Student: A tryptophan on a helix stands out at this site on the target, an SCP domain-containing protein from Streptomyces.

The target sequence is: MTADSKLAQLAEDFSEDMSLRQFFDHINPDGDSPWERAESAGILDLGGENIARGQSDAQSVMDSWMNSSGHRANILNCSFKRLGVGAHFGDGGPWWTQDFGY

The starting binder, a nanobody, is: EVQLVESGGGLVQPGGSLRLSCAASGRGYRINYMAWYRQAPGKGRELVAGITRRGRTEYADSVKGRFTISRDNAKNTLYLQMNSLRPEDTAVYYCVARAYSLDDDRSPEIFTLEYWGQGTLVTVSS

Structure prediction before any mutation:
């Protein structure tokens, strides 16, 4: 699985949005799913998304995701070829997003 | 679960046209992306054309200008109009859907699964 800068920017922008608008959900307050957000950024092959809130560093968030069967399934999915991770440190955070591409 | 049924394949002469159809079914799922892939004898599967739920399209370079993908969201049906067919277009054509369960909207993880049809054979031969 290869790091992808467009997916990382998508993830960082979403982490920032969750912080600025104070929501924790895959669907933003405008009603956009992760796939609609990705499409607006020119990404047609988004495959999945993990989100998390409160972990102070990347190791802590990765541990939390690996201990959740749903989040772990995204990380271990062999069909996904690309990933990006983003964080935002603001009120109610840190906010974390991990996006996967085919 | 999503089920896909293709139709429209057949034998056609070079320069001819075919229209492929794919009917999708699956309550409780949202299909974000549909595509046609093809596999020629002895080769791997390759993307031919894809379309998002909002209608944004992509095409392999080898088919641009000759093939048109479209989608009827009300009928949940995918189409591929293939014009100016060439022998190198000979392949099994697969309908592919990427869909997630609507129950996953409320989860801190969300992902699509890929669903594949059985394929329809297109043969372009003089």
């Amino acid at each position: 699985m290869t790091a992808d800068s467009k997916l990382a920017q998508l993830a960082e922008d979403f982490s920032e949005d969750m912080s600025l608008r104070q929501f924790f959900d895959h669907i933003n307050p405008d009603g956009d799913s992760p796939w609609e957000r990705a499409e607006s950024a020119g990404i047609l092959d988004l495959g999945g998304e993990n989100i998390a809130r409160g972990q102070s560093d990347a190791q802590s968030v990765m541990d939390s995701w690996m201990n959740s069967s749903g989040h772990r399934a995204n990380i271990l999915n062999c069909s996904f070829k690309r990933l990006g991770v983003g964080a935002h440190f603001g009120d109610g955070g840190p906010w974390w997003t991990q996006d996967f591409g085919y | 679960e999503v089920q896909l049924v293709e139709s429209g394949g057949g034998l056609v002469q070079p320069g001819g046209s075919l229209r492929l159809s794919c009917a999708a079914s699956g309550r409780g799922y949202r299909i974000n992306y549909m595509a046609w892939y093809r596999q020629a004898p002895g080769k791997g599967r390759e993307l031919v054309a894809g379309i998002t739920r909002r209608g944004r399209t992509e095409y392999a370079d080898s088919v641009k200008g000759r093939f048109t993908i479209s989608r009827d969201n009300a009928k949940n049906t995918l189409y591929l109009q293939m014009n100016s067919l060439r022998p190198e277009d000979t392949a099994v054509y697969y309908c592919v859907a990427r869909a997630y369960s609507l129950d996953d909207d409320r989860s801190p993880e969300i992902f699509t699964l890929e669903y594949w049809g059985q394929g329809t054979l297109v043969t372009v031969s003089s």

How does the nanobody meet that tryptophan?

Tutor: The structures and outcomes here all come from computation, not from measurement. Numbering each chain sequentially, the tryptophan is the target's Trp35, and binder residues Asn32, Tyr100, Ile110 and Thr112 gather around it. The binder's CDR3 loop also pairs its backbone with a target strand at Gly47, Glu49 and Ile51, while CDR2 faces the target's acidic Asp32, Glu36 and Glu39. Each binder mutant is made from, and compared with, the best design so far, the incumbent.

Student: With p.Glu58Tyr, is binding to the target tightened or loosened?

Tutor: Loosened, by the look of the prediction. Glu58 in CDR2 rests against the target's Leu44. A ring might seem a good neighbour for leucine, but the mutant cannot be placed reliably on the target, so the cause is unclear.

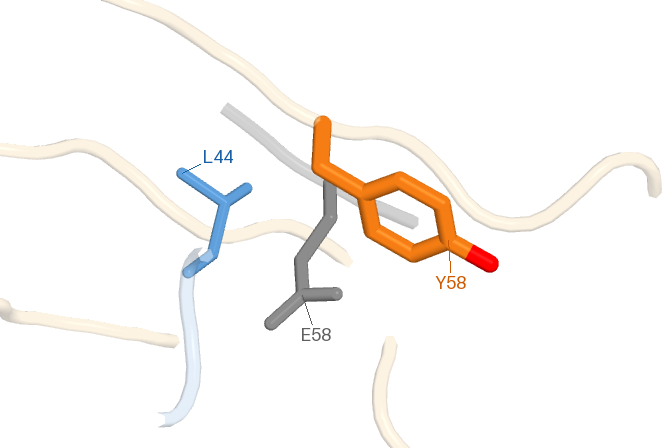
The p.Glu58Tyr substitution beside target Leu44, with the old side chain gray, the new one orange and the target blue. Here and below, any dashes link polar atoms that lie close in one sampled model; some don't hold up in repeat predictions, and the text doesn't count them.

Student: What does p.Arg54Phe/p.Glu114Lys do to binding?

Tutor: It weakens predicted binding. Arg54 in CDR2 forms salt bridges with the target's Asp32 and Glu36, whereas Glu114 in CDR3 only grazes target Tyr102. Losing the arginine's charge is a plausible cause, but the substitutions come together and yield no trustworthy bound structure.

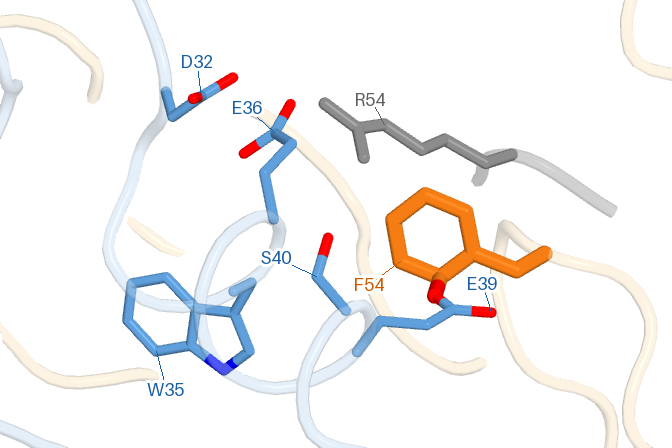
The p.Arg54Phe substitution with target Asp32, Glu36 and Glu39.

Student: Is the p.Thr52Asn mutant worse at binding than the incumbent?

Tutor: Yes, it is predicted to be worse. Thr52 in CDR2 lies against the target's Glu39 and hydrogen-bonds to it. Asparagine can also donate a hydrogen bond, but may have the wrong reach; its placement is uncertain.

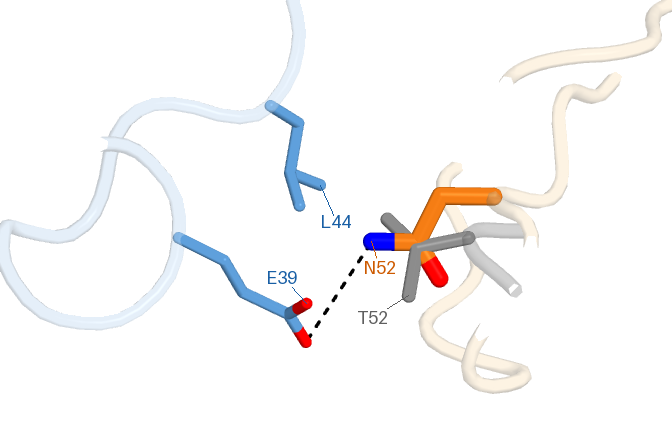
The p.Thr52Asn substitution with target Glu39 and Leu44.

Student: Does p.Thr52Tyr make the association less stable?

Tutor: Yes, the modelled association becomes less stable. Tyrosine keeps a hydroxyl but carries it much farther out. No dependable geometry emerges, though both replacements suggest that the space beside target Glu39 suits a compact side chain.

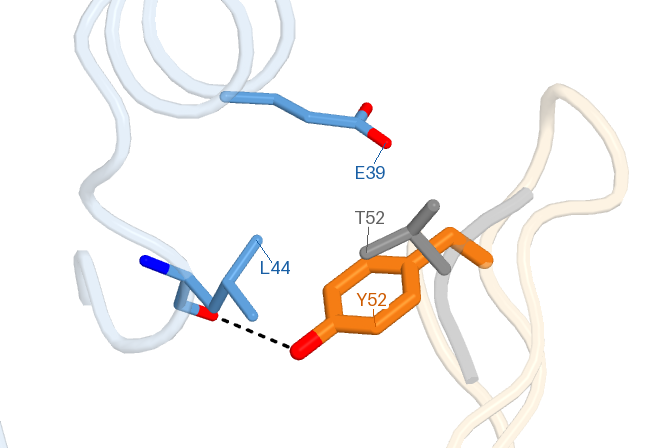
The p.Thr52Tyr substitution with target Glu39 and Leu44.

Student: Is the p.Arg56Trp version a better binder than the incumbent?

Tutor: No, they are predicted to be on par. Arg56 in CDR2 lies along the target's Glu39 and Leu44 and hydrogen-bonds to the Glu39 backbone. Tryptophan covers both, reaches target Gly42 and also bonds to Glu39. Binder Arg54 meanwhile gains a salt bridge to Glu39 and hydrogen bonds to target Ser40 and the Glu36 backbone. These additions bring no net advantage, and the starting design stays.

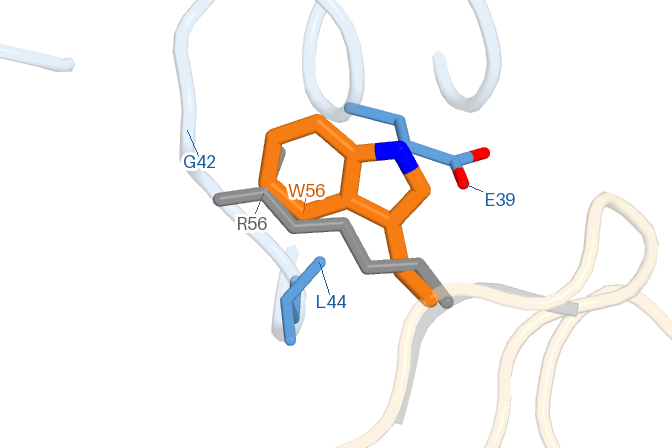
The p.Arg56Trp substitution with target Glu39, Gly42 and Leu44.

Student: Does p.Thr112Phe tighten or loosen binding?

Tutor: It loosens it, as modelled. Thr112 in CDR3 touches the target's Trp35, pairs backbones with Gly47, and uses its hydroxyl to bond to Tyr102 and the Gly47 backbone. Phenylalanine lacks that hydroxyl and may be too bulky, although the mutant's position on the target is unresolved.

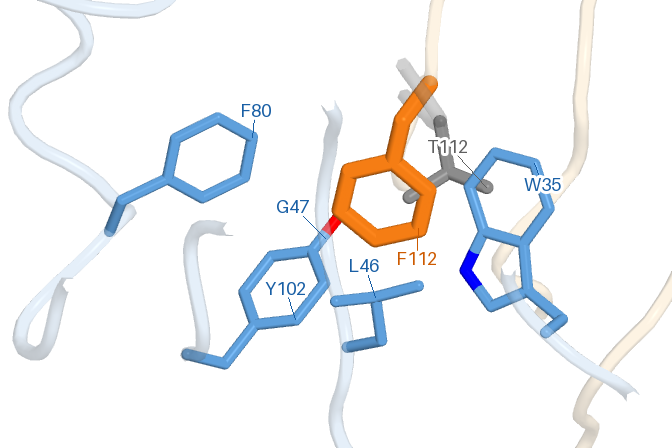
The p.Thr112Phe substitution, laid onto the earlier design's pose, with target Trp35, Gly47 and Tyr102.

Student: What does p.Asn32Pro/p.Glu109Ser do to binding?

Tutor: It greatly strengthens predicted binding, and this mutant becomes the incumbent. In CDR1, Pro32 meets the target's Trp35 as asparagine does. In CDR3, Ser109 keeps the backbone hydrogen bond to target His26 and the contact with His71, but trades glutamate's hydrogen bond to His71 for one to the backbone of target Gly70. Proline may stiffen its loop, and serine may fit more easily against the helix. Neither is tested alone, so neither gets the credit.

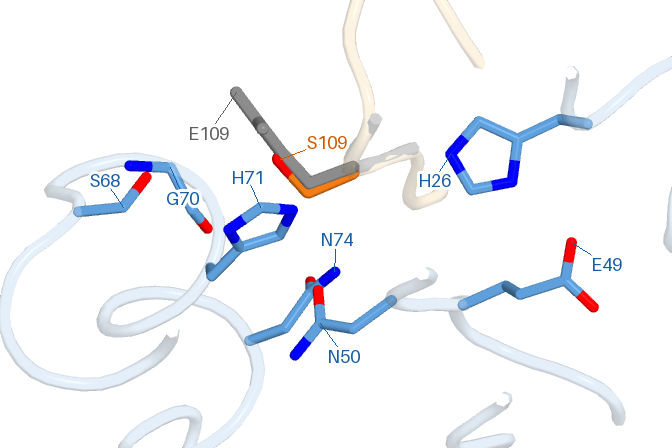
The p.Glu109Ser substitution with target His26, Gly70 and His71.

Student: Is the p.Tyr100Phe mutant worse at binding than this incumbent?

Tutor: Yes, far worse in the prediction. Either ring at this CDR3 position leans on the target's Trp35, and only a hydroxyl is removed. Elsewhere, binder Glu58 loses touch with target Leu44, but the contacts do not explain so large a drop.

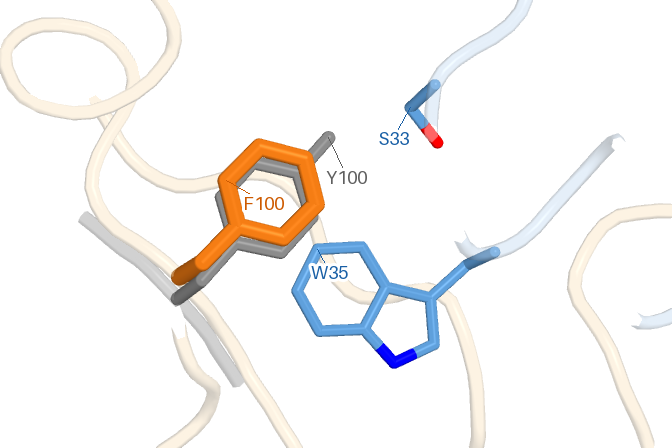
The p.Tyr100Phe substitution with target Ser33 and Trp35.

Student: Does p.Pro108Arg destabilize the association?

Tutor: Yes, it is expected to be less stable. Pro108 in CDR3 sits against the target's His71, with backbone hydrogen bonds to His26, Ile51 and His71. Arginine preserves these and adds contact with target Phe24. Since the contacts survive, I infer that proline helps by holding the loop in shape.

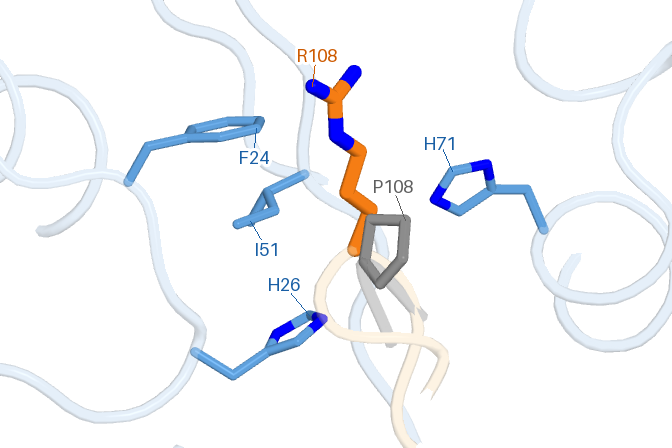
The p.Pro108Arg substitution with target Phe24, His26, Ile51 and His71.

Student: Is the p.Ile110Asn/p.Thr112Ile version a better binder than the incumbent?

Tutor: No, it is predicted to be a much poorer one. Ile110 in CDR3 nestles among the target's His26, Trp35 and Glu49, its backbone bonding to Glu49 and Asn74. Asparagine puts a polar group against those rings, while isoleucine at 112 removes the hydroxyl that bonds to target Gly47 and Tyr102. Either could hurt, and there is no credible bound arrangement to inspect.

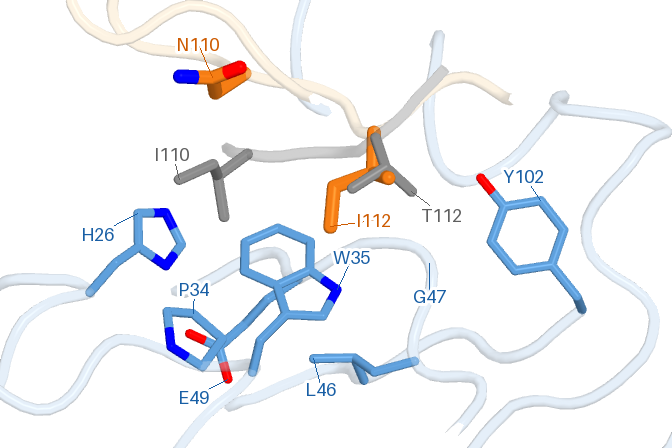
The p.Ile110Asn/p.Thr112Ile substitutions, laid onto the earlier design's pose, with target His26, Trp35, Gly47, Glu49 and Tyr102.

Student: With p.Thr52Asp/p.Ile110Asn, is binding tightened or loosened?

Tutor: Loosened a great deal, going by the prediction. Aspartate replaces a hydrogen-bond donor beside the target's Glu39 with a like charge, and binder position 110 again loses its hydrophobic side chain. Both are plausible liabilities, but they cannot be separated, and the mutant's placement is doubtful.

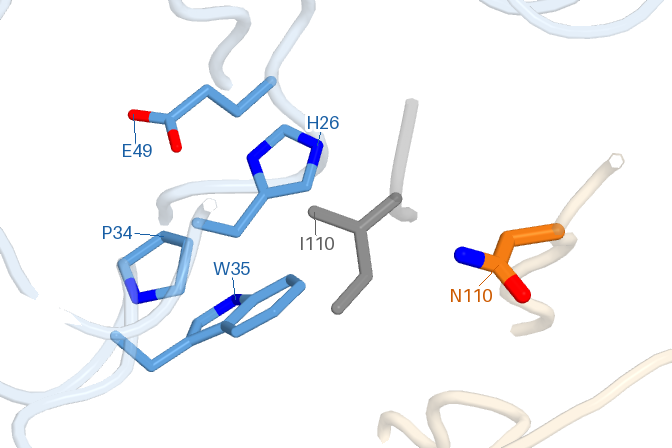
The p.Ile110Asn substitution, laid onto the earlier design's pose, with target His26, Pro34, Trp35 and Glu49.

Student: What does p.Arg98Ile/p.Thr112Trp do to binding?

Tutor: It sharply weakens computed binding. Arg98 in CDR3 lies against the target's Tyr102, which binder Thr112 also engages. The new contacts cannot be read with confidence. Every mutant that puts a larger hydrophobic residue at 112 fares worse, suggesting a need for something small and polar, though losing Arg98 may contribute.

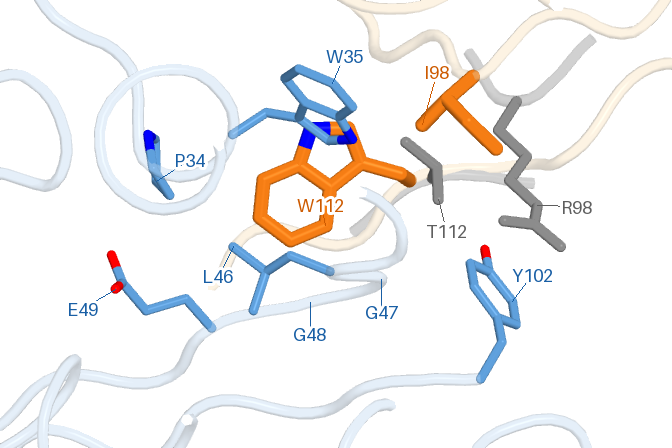
The p.Arg98Ile/p.Thr112Trp substitutions with target Trp35, Gly47 and Tyr102.

Student: Is the p.Phe111Ala mutant worse at binding than the incumbent?

Tutor: No, it is predicted to be better, and it is carried forward. Phe111 in CDR3 presses against the target's Asn74, whereas alanine only brushes Trp35, Gly47, Gly48, Asn74 and Phe80. Binder Ser109 also loses its hydrogen bond to target Gly70. The contacts alone do not explain the gain; perhaps removing the ring lets the loop settle more comfortably along the strand.

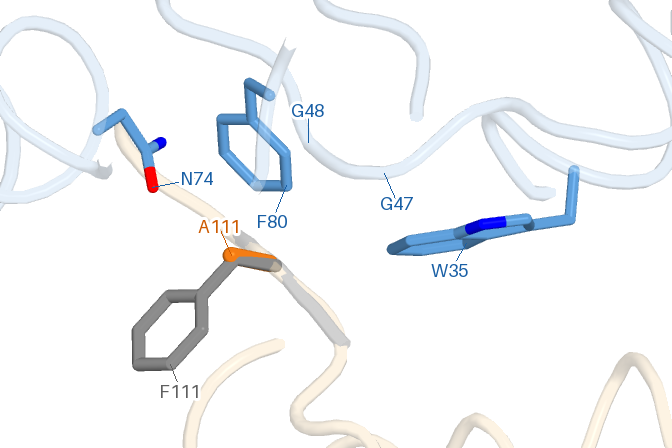
The p.Phe111Ala substitution with target Trp35, Gly47, Gly48, Asn74 and Phe80.

Student: Does p.Arg54Ile make the association less stable?

Tutor: Yes, less stable as modelled. In the incumbent, Arg54 forms a salt bridge with the target's Asp32 and lies across Glu36 and Glu39. Isoleucine retains only the Glu39 contact, and target Leu44 now meets binder Thr52 instead of Glu58. With position 54 changed alone, there is firmer reason to think this acidic patch favors a long, positive side chain.

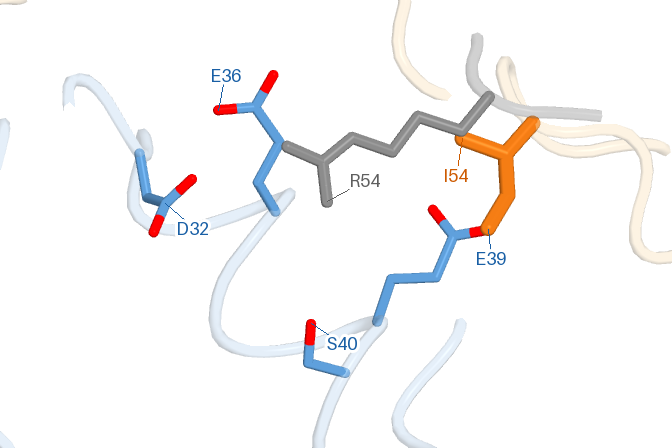
The p.Arg54Ile substitution with target Asp32, Glu36 and Glu39.

Student: Is the p.Asp105Arg version a better binder than the incumbent?

Tutor: Yes, it is the better binder by prediction, and it takes over. Asp105 in CDR3 just skims the target's Asp25, His26 and Ile27, while arginine settles against Ile27. Its longer chain offers more surface to that hydrophobic residue. Reversing the charge near Asp25 may also help, although no salt bridge appears.

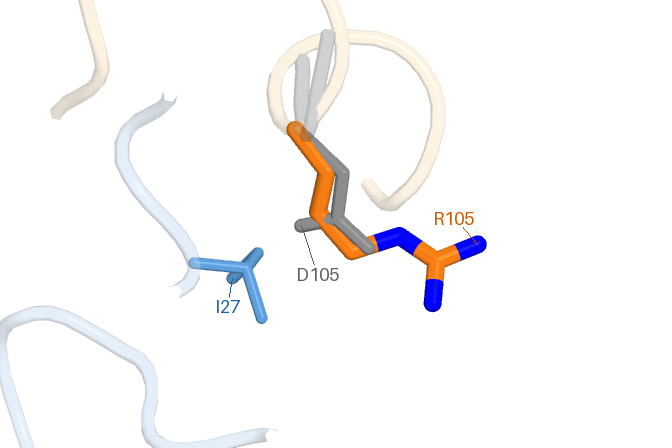
The p.Asp105Arg substitution with target Ile27.

Student: With p.Arg56Leu, is binding tightened or loosened?

Tutor: Seemingly neither, as computed, so the incumbent stays. Leucine gives up arginine's hydrogen bond to the target's Glu39 backbone but covers Glu39, Gly42 and Leu44. Binder Tyr33 gains contact with Leu44, while binder Pro108 loses contact with target Phe24. As tryptophan is also tolerated, covering this surface probably matters more than charge at 56.

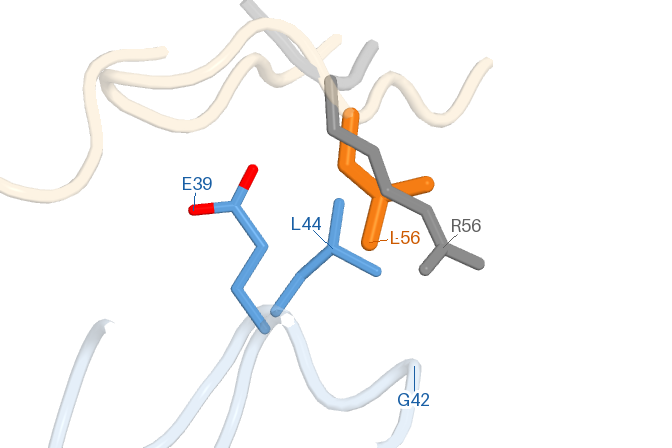
The p.Arg56Leu substitution with target Glu39, Gly42 and Leu44.

Student: What does p.Tyr100Phe do to binding in the present incumbent?

Tutor: It again weakens predicted binding severely. The ring still meets the target's Trp35, and this time binder Glu58 loses no contact. The repeat points to the hydroxyl, though no modelled hydrogen bond to the target accounts for it.

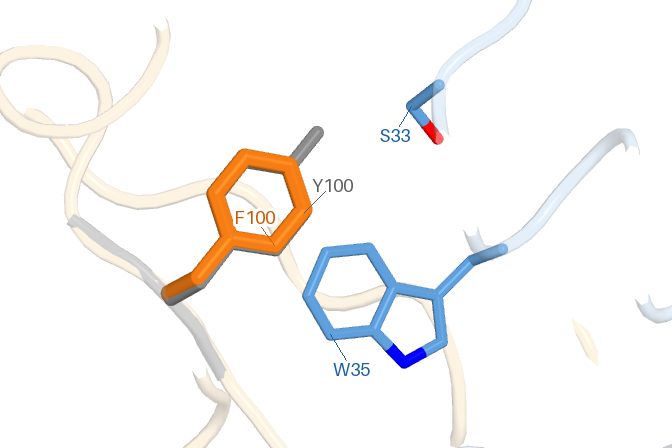
The p.Tyr100Phe substitution beside target Ser33 and Trp35.

Student: Is the p.Thr57Glu mutant worse at binding than the incumbent?

Tutor: No, they are predicted to be comparable, and threonine stays. Thr57 in CDR2 scarcely reaches the target's Leu44, and glutamate makes no lasting contact, which fits a position at the edge of the interface.

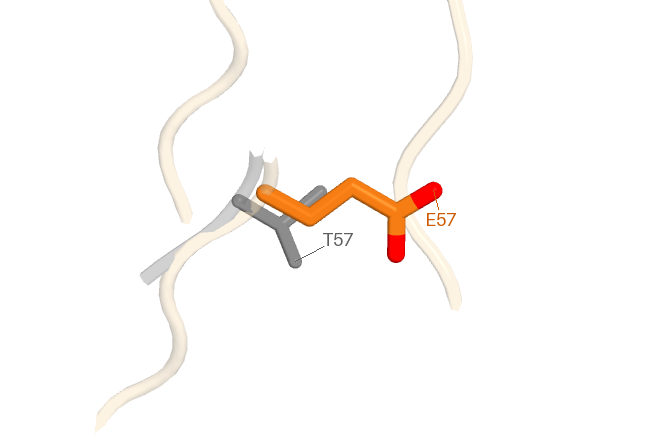
The p.Thr57Glu substitution, with no target residue close enough to be drawn.

Student: Which design comes out best overall?

Tutor: The one carrying p.Asn32Pro/p.Asp105Arg/p.Glu109Ser/p.Phe111Ala. It is predicted to bind far better than the start, and its interface is modelled with confidence.

Its sequence is: EVQLVESGGGLVQPGGSLRLSCAASGRGYRIPYMAWYRQAPGKGRELVAGITRRGRTEYADSVKGRFTISRDNAKNTLYLQMNSLRPEDTAVYYCVARAYSLDDRRSPSIATLEYWGQGTLVTVSS

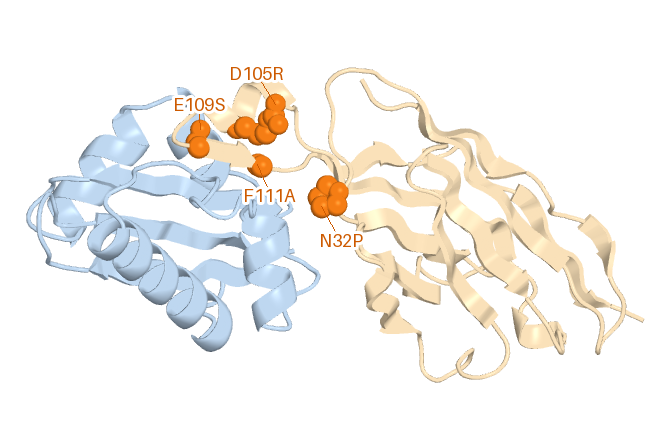
The whole final complex, with the target pale blue, the binder pale orange and the side chains that differ from the start as orange spheres.

Student: So what does this target want from a binder?

Tutor: The predictions favor a CDR3 whose backbone pairs with the target's Gly47, Glu49 and Ile51 while its side chains surround Trp35. On the binder, that means proline at 108, tyrosine with its hydroxyl at 100, a small hydrogen-bonding threonine at 112, and probably a hydrophobic residue at 110, which is never changed alone. They prefer alanine to phenylalanine at 111, next to target Phe80, and arginine to aspartate at 105, against target Ile27. Binder Pro32 and Ser109 are favored as a pair.

In CDR2, they favor a compact Thr52 bonding to target Glu39, a positive Arg54 reaching target Asp32, and glutamate over tyrosine at 58. Positions 56 and 57 tolerate the alternatives tried. What they discourage is bulk at 52, 111 or 112, an uncharged hydrophobic residue at 54, and giving up the binder's Pro108 or Tyr100, even when the replacement appears to keep that residue's contacts.